Interviewer: The target is a transcriptional repressor from Paenibacillus, possibly just one domain of it: MAMELDMALDKLKSTGVRMTPQRYAILSFLLQSMTHPTADEIYRALADRFPSMSVATVYNNLKVFIEAGLVRELTYGDDSSRFDADMSEHYHAICEHCGTIADFEFPPLTEIEVAAATHTGFQVHGHRMEVYGICSACAKRVSH

The starting binder is a nanobody, numbered sequentially along its chain: EVQLVESGGGLVQAGGSLRLSCVASGITISTNFLAWYRQPPGNERDWVATIVREFTDYADSVKGRFTVSRDNAKNTLYLQMNSLEPEDTATYYCWDYVNNIWGQGTLVTVSS

In silico complex, binder last:
């Protein structure tokens, strides 16, 4: 937790993004989040600290973080984007029935990047992977 | 109980300097997110400076002229203000993000 915040602050410094109180609050909320909140959920969580801050301001700051490589935008299954600042290596499982997104830790699949570079001749810079299926809550409901 | 008490404000000529203090009780400032804000007469509060752990940052209007620092032994946050301009006239507040606590403010008046 503290190490992840320090890494994020260092990255912000290297990119030249100013760390205003609103930006710190948004980034800190995302780093501590056990979920992948929407911009509206972030706004509601911070409204008591920043009563004049709008949802649009939250979204604009999220875009700054995305351009800086600190936040990922997740768009699975509906219109509302969700945001993830967990810089640790992890992957996502998506429930095909209810759309729930769960994190799971797994060593980076670097072999797929090497294989892709070898097969295609690309300078491979990364990959994205998710698995899909039925979450435990949906599976329990269906089996009964 | 968390309290923040600012001091050090006053009247100063343009080009002058002041050092503001914010004495904290009920929190440990070395690990918290602390900020200075200011409210010019008839205007909203504007962010001035932030300190969190070893990191500091400043609004463009004060960068290079103002320095935020802290003394952990005295549990005190400082704002050193140099090369003051009439536009710096405001009530200055310190703010603790975690507890959402403001000090009472200290008035700085910069005369031309």
């Amino acid at each position: 937790m503290a190490m992840e915040l320090d890494m994020a602050l260092d990255k912000l410094k290297s990119t030249g993004v100013r760390m205003t109180p609103q930006r710190y609050a948004i980034l800190s909320f995302l780093l501590q989040s056990m979920t992948h909140p929407t911009a509206d959920e972030i706004y509601r969580a911070l409204a008591d600290r920043f009563p004049s801050m709008s949802v649009a301001t939250v979204y604009n700051n999220l875009k700054v973080f995305i351009e800086a490589g600190l936040v990922r935008e997740l768009t699975y299954g509906d219109d509302s984007s969700r945001f993830d600042a967990d810089m640790s290596e992890h992957y996502h499982a998506i429930c095909e029935h209810c759309g729930t997104i769960a994190d799971f830790e797994f060593p980076p699949l670097t072999e797929i990047e090497v294989a892709a570079a070898t097969h295609t001749g690309f300078q491979v810079h990364g990959h994205r992977m998710e698995v899909y299926g039925i979450c435990s809550a949906c599976a329990k409901r269906v089996s009964h | 109980e968390v309290q923040l008490v600012e001091s050090g404000g006053g009247l100063v000529q343009a080009g002058g300097s002041l050092r503001l203090s914010c004495v904290a009780s009920g929190i440990t400032i070395s690990t918290n997110f602390l900020a200075w804000y200011r409210q010019p007469p008839g205007n909203e509060r504007d962010w001035v400076a932030t300190i969190v752990r070893e990191f500091t940052d400043y609004a463009d209007s004060v960068k290079g002229r103002f320095t935020v620092s802290r003394d952990n032994a005295k549990n005190t946050l400082y704002l050193q203000m140099n090369s003051l301009e009439p536009e710096d006239t405001a009530t200055y507040y310190c703010w603790d993000y975690v507890n959402n606590i403001w000090g009472q403010g200290t008035l700085v008046t910069v005369s031309s």

What does the site look like?

Designer: The target offers a largely nonpolar surface made of helix residues L5, L9, P21, Y24 and A25 and loop residues M19 and F50. Its charged residues include D6, D10, R18, D48 and R49. The structures and binding outcomes here are all computed estimates, not measurements.

Interviewer: Would Y97H, in the binder's CDR3, be predicted to disrupt binding?

Designer: Yes, predicted binding weakens. Y97 rests against target Y24, A25, R49 and F50. Histidine adds a hydrogen bond to R49 but loses F50, so the larger ring probably fills this spot better.

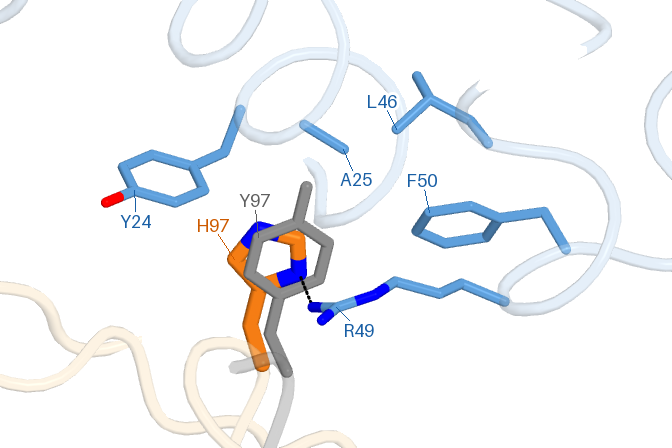
Y97H beside target Y24, A25, R49 and F50, with the old side chain gray, the new one orange and target residues blue. The close-ups each come from a single predicted structure, whose polar contacts are dashed; the discussion ignores those that don't recur across predictions.

Interviewer: Relative to the incumbent, still the starting design, would N100K in CDR3 be expected to raise or lower binding?

Designer: It is expected to lower it sharply. N100 hydrogen-bonds to the target's D48 backbone and leans on R49. The lysine design has no reliable placement, though a positive charge beside R49 is a plausible cause.

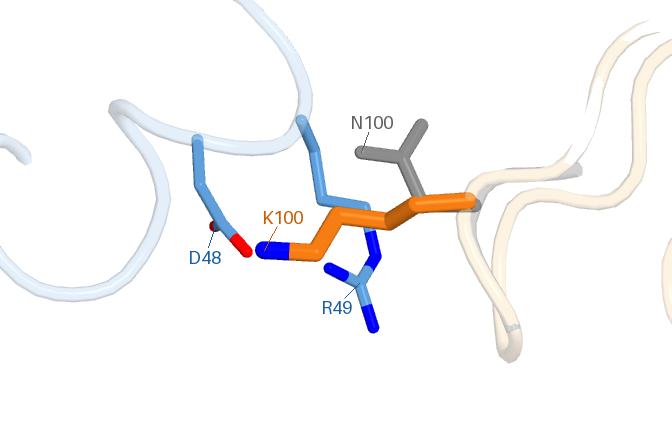
N100K overlaid on the incumbent's pose, near target D48 and R49.

Interviewer: Does N100D favour or disfavour modelled binding?

Designer: It disfavours predicted binding. Aspartate forms a salt bridge with target R49, but the D48 hydrogen bond goes, as does the one from binder V98's backbone to R49. Asparagine's amide can donate a hydrogen bond, which apparently matters more than pairing charges.

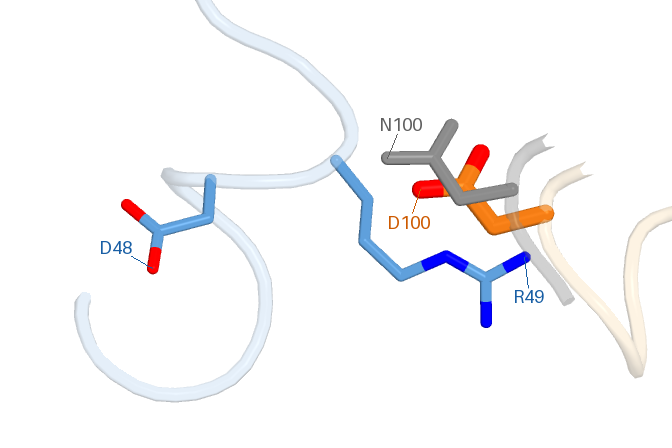
N100D with target D48 and R49.

Interviewer: Is the R53Y design, changed in CDR2, expected to bind worse?

Designer: Yes, worse, by prediction. R53 makes a salt bridge with target D6 and a hydrogen bond to the A2 backbone. Tyrosine only grazes L5 and D6, seemingly a poor exchange, and binder D57 also loses contact with target R18.

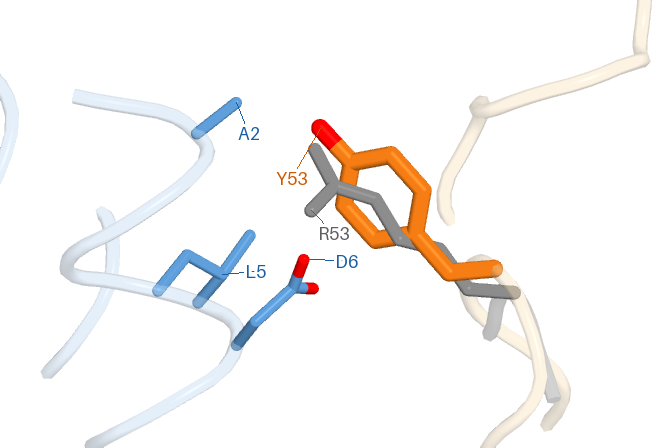
R53Y with target A2, L5 and D6.

Interviewer: Tighter or looser predicted binding after V52Y in CDR2?

Designer: Tighter, in the model. Valine touches target L9 and Y24; tyrosine keeps both and reaches L5, probably burying more nonpolar surface. This design becomes the incumbent.

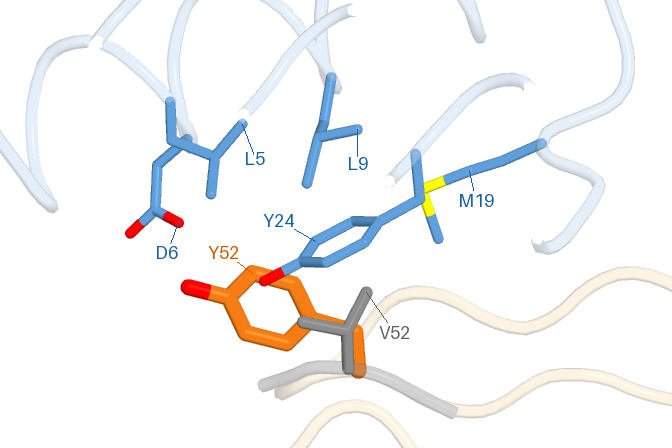
V52Y among target L5, L9, M19 and Y24.

Interviewer: Would D57N, also in CDR2, be expected to disrupt binding?

Designer: Yes, the predicted loss is large. Like aspartate, asparagine lies against target R18 and hydrogen-bonds to the M19 backbone. Elsewhere, binder F55 gains target K13, while binder Y97 loses target F50. These shifts hardly explain so large a drop; removing a negative charge near R18 might.

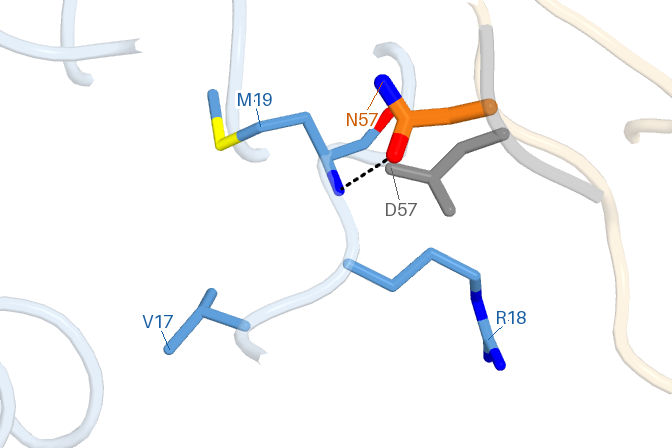
D57N with target V17, R18 and M19.

Interviewer: Would F33L, in CDR1, be predicted to raise or lower binding?

Designer: Lower it, most likely. In the incumbent, F33 spans target M19, P21 and Y24. Leucine stays nonpolar but misses M19, suggesting that the ring's breadth is useful.

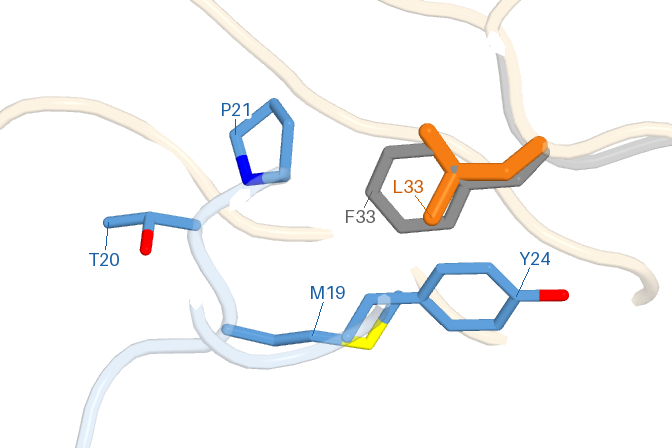
F33L facing target M19, P21 and Y24.

Interviewer: Comment on how D57P affects computed binding.

Designer: It strongly disfavours predicted binding. No dependable pose emerges to compare with aspartate's grip on target R18 and M19. Proline lacks both the charge and a backbone NH, and it may also distort the strand.

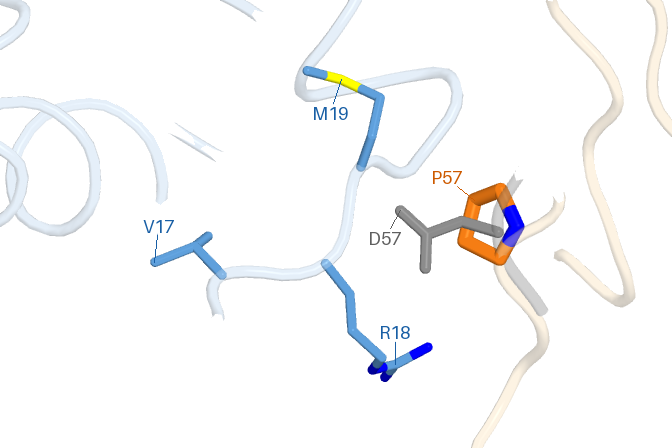
D57P near target V17, R18 and M19.

Interviewer: Is the D57K design expected to bind worse?

Designer: Yes, it is predicted to be far worse. Its position on the target is uncertain too, but lysine would bring a positive charge to where aspartate meets target R18. Asparagine, proline and lysine all lack the negative charge, which points to that as the common cause.

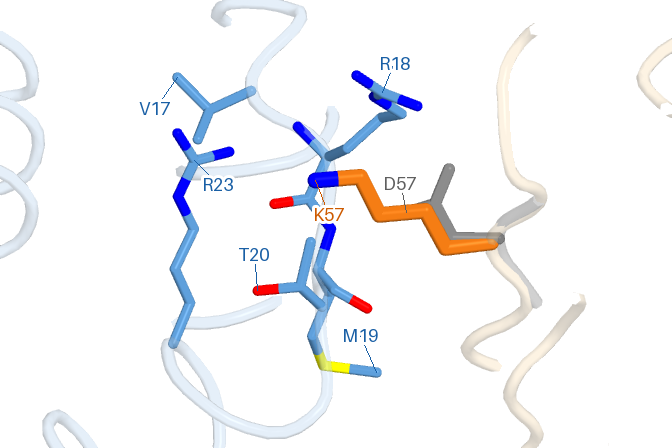
D57K overlaid on the incumbent's pose, near target R18, M19 and R23.

Interviewer: Tighter or looser modelled binding after Y52N?

Designer: Much looser, as computed. Tyrosine covers target L5, L9 and Y24, whereas asparagine merely brushes the last two. A short polar side chain presumably leaves this patch underfilled.

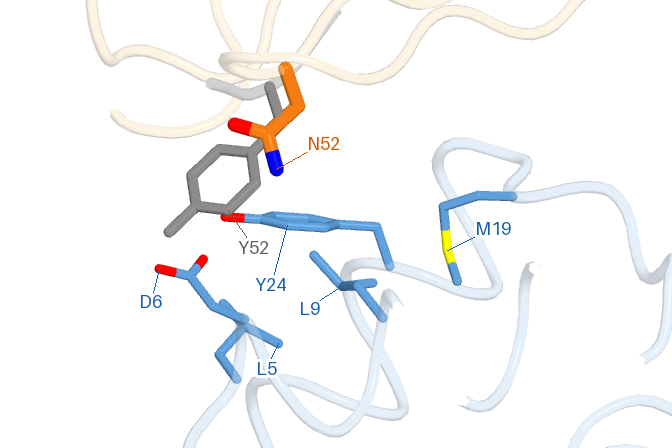
Y52N among target L5, L9 and Y24.

Interviewer: Would Y52R be expected to disrupt binding?

Designer: Yes, severely, the prediction says. Arginine gains a salt bridge with target D6 and a hydrogen bond to Y24, but gives up L5 and L9, and binder Y97 loses target F50. New polar bonds apparently cannot replace covering those leucines.

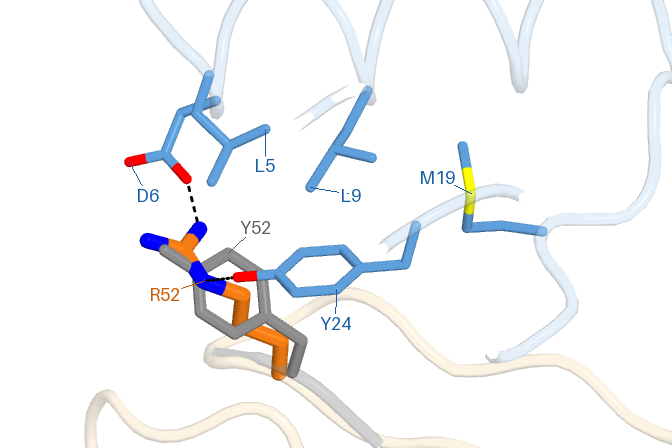
Y52R with target L5, D6, L9 and Y24.

Interviewer: Would F33V be expected to raise or lower binding?

Designer: Lower it greatly, in all likelihood. The design cannot be placed with confidence, so the contacts with target M19, P21 and Y24 cannot be compared. Still, predicted binding falls from phenylalanine to leucine to valine, consistent with a need for bulk.

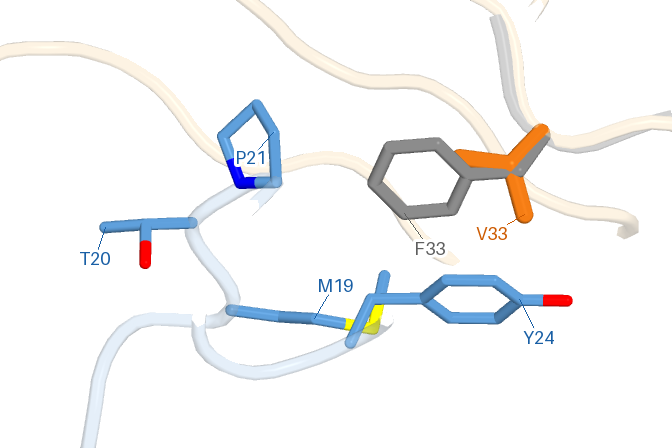
F33V overlaid on the incumbent's pose, facing target M19, P21 and Y24.

Interviewer: Does T50K, in CDR2, favour or disfavour predicted binding?

Designer: It heavily disfavours modelled binding. Threonine sits just within reach of target M19 and P21. Lysine yields no trustworthy pose; a long, charged side chain may simply not fit against that nonpolar pair.

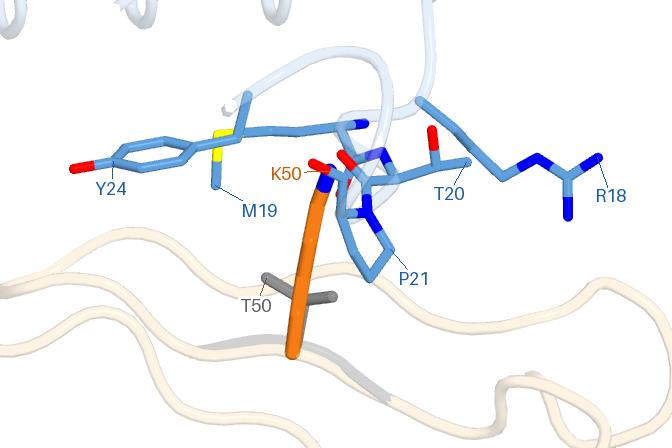
T50K overlaid on the incumbent's pose, near target R18, M19 and P21.

Interviewer: Is the F55R design, changed in CDR2, expected to bind worse?

Designer: No, it is predicted to bind better. Phenylalanine lies against target L9 and D10. Arginine keeps L9, adds M19, forms salt bridges with D6 and D10, and hydrogen-bonds to the D6 backbone. Binder Y52 now reaches M19 too. Arginine likely suits this border because its stem covers nonpolar residues while its tip meets the acids. It joins V52Y in the incumbent.

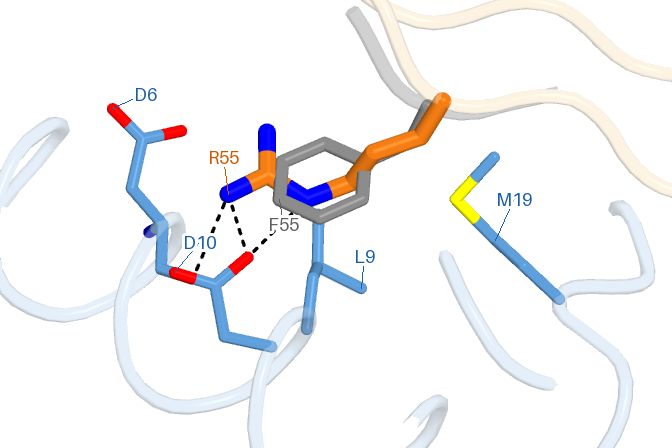
F55R with target D6, L9, D10 and M19.

Interviewer: Tighter or looser computed binding after T50V?

Designer: Tighter, according to the prediction. In the current incumbent, T50 touches target M19 and hydrogen-bonds to its backbone. Valine forfeits that bond but nestles against both M19 and P21. Swapping a hydroxyl for a methyl at similar size seems to suit these nonpolar neighbours, and the mutation is kept.

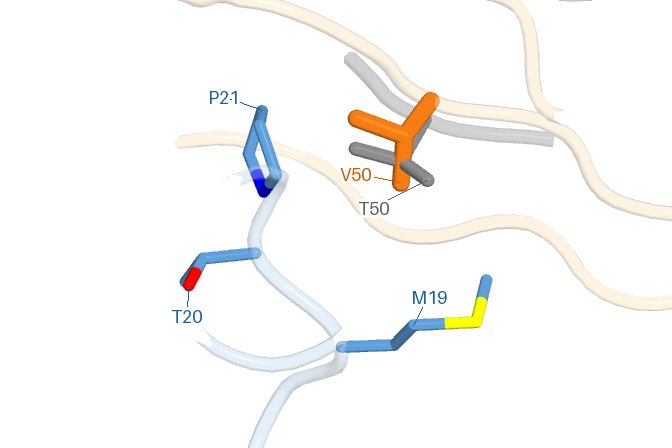
T50V with target M19, T20 and P21.

Interviewer: Which design is best overall?

Designer: T50V/V52Y/F55R, which has a confidently modelled interface and is predicted to bind far better than the start. Its sequence is: EVQLVESGGGLVQAGGSLRLSCVASGITISTNFLAWYRQPPGNERDWVAVIYRERTDYADSVKGRFTVSRDNAKNTLYLQMNSLEPEDTATYYCWDYVNNIWGQGTLVTVSS

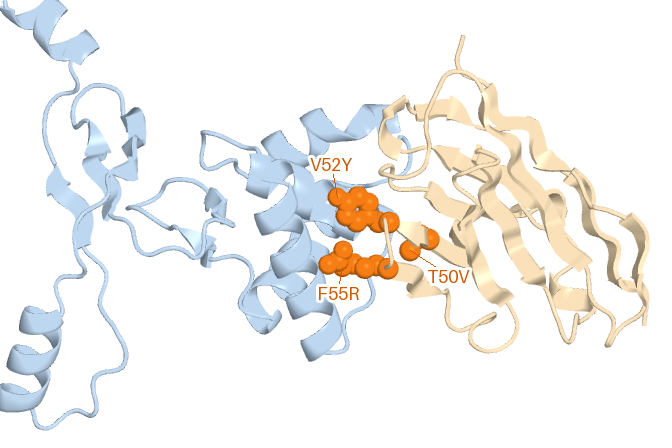
The final complex, with the target pale blue, the binder pale orange and the side chains that differ from the start as orange spheres.

Interviewer: So what does this target want from a binder?

Designer: The predictions favour nonpolar cover over the target's L5, L9, M19, P21 and Y24. On the binder, that means large rings at F33, Y52 and Y97, and a compact nonpolar side chain at V50. Binder Y37, W47 and W95 also touch the target, though their importance is untested.

Around that core, the predictions favour binder R53 and R55 facing target D6, with R55 also reaching D10, and binder D57 near target R18, which pairs with binder D60 as well. Binder N100 does best as an amide bonded to the target's D48 backbone.

They argue against shrinking the rings, removing the charge at binder positions 53 or 57, and placing lysine at 50, 57 or 100. An added salt bridge is not enough by itself: it accompanies better predicted binding at 55, where nonpolar contact survives, but not at 52 or 100, where it comes at the cost of packing or hydrogen bonds.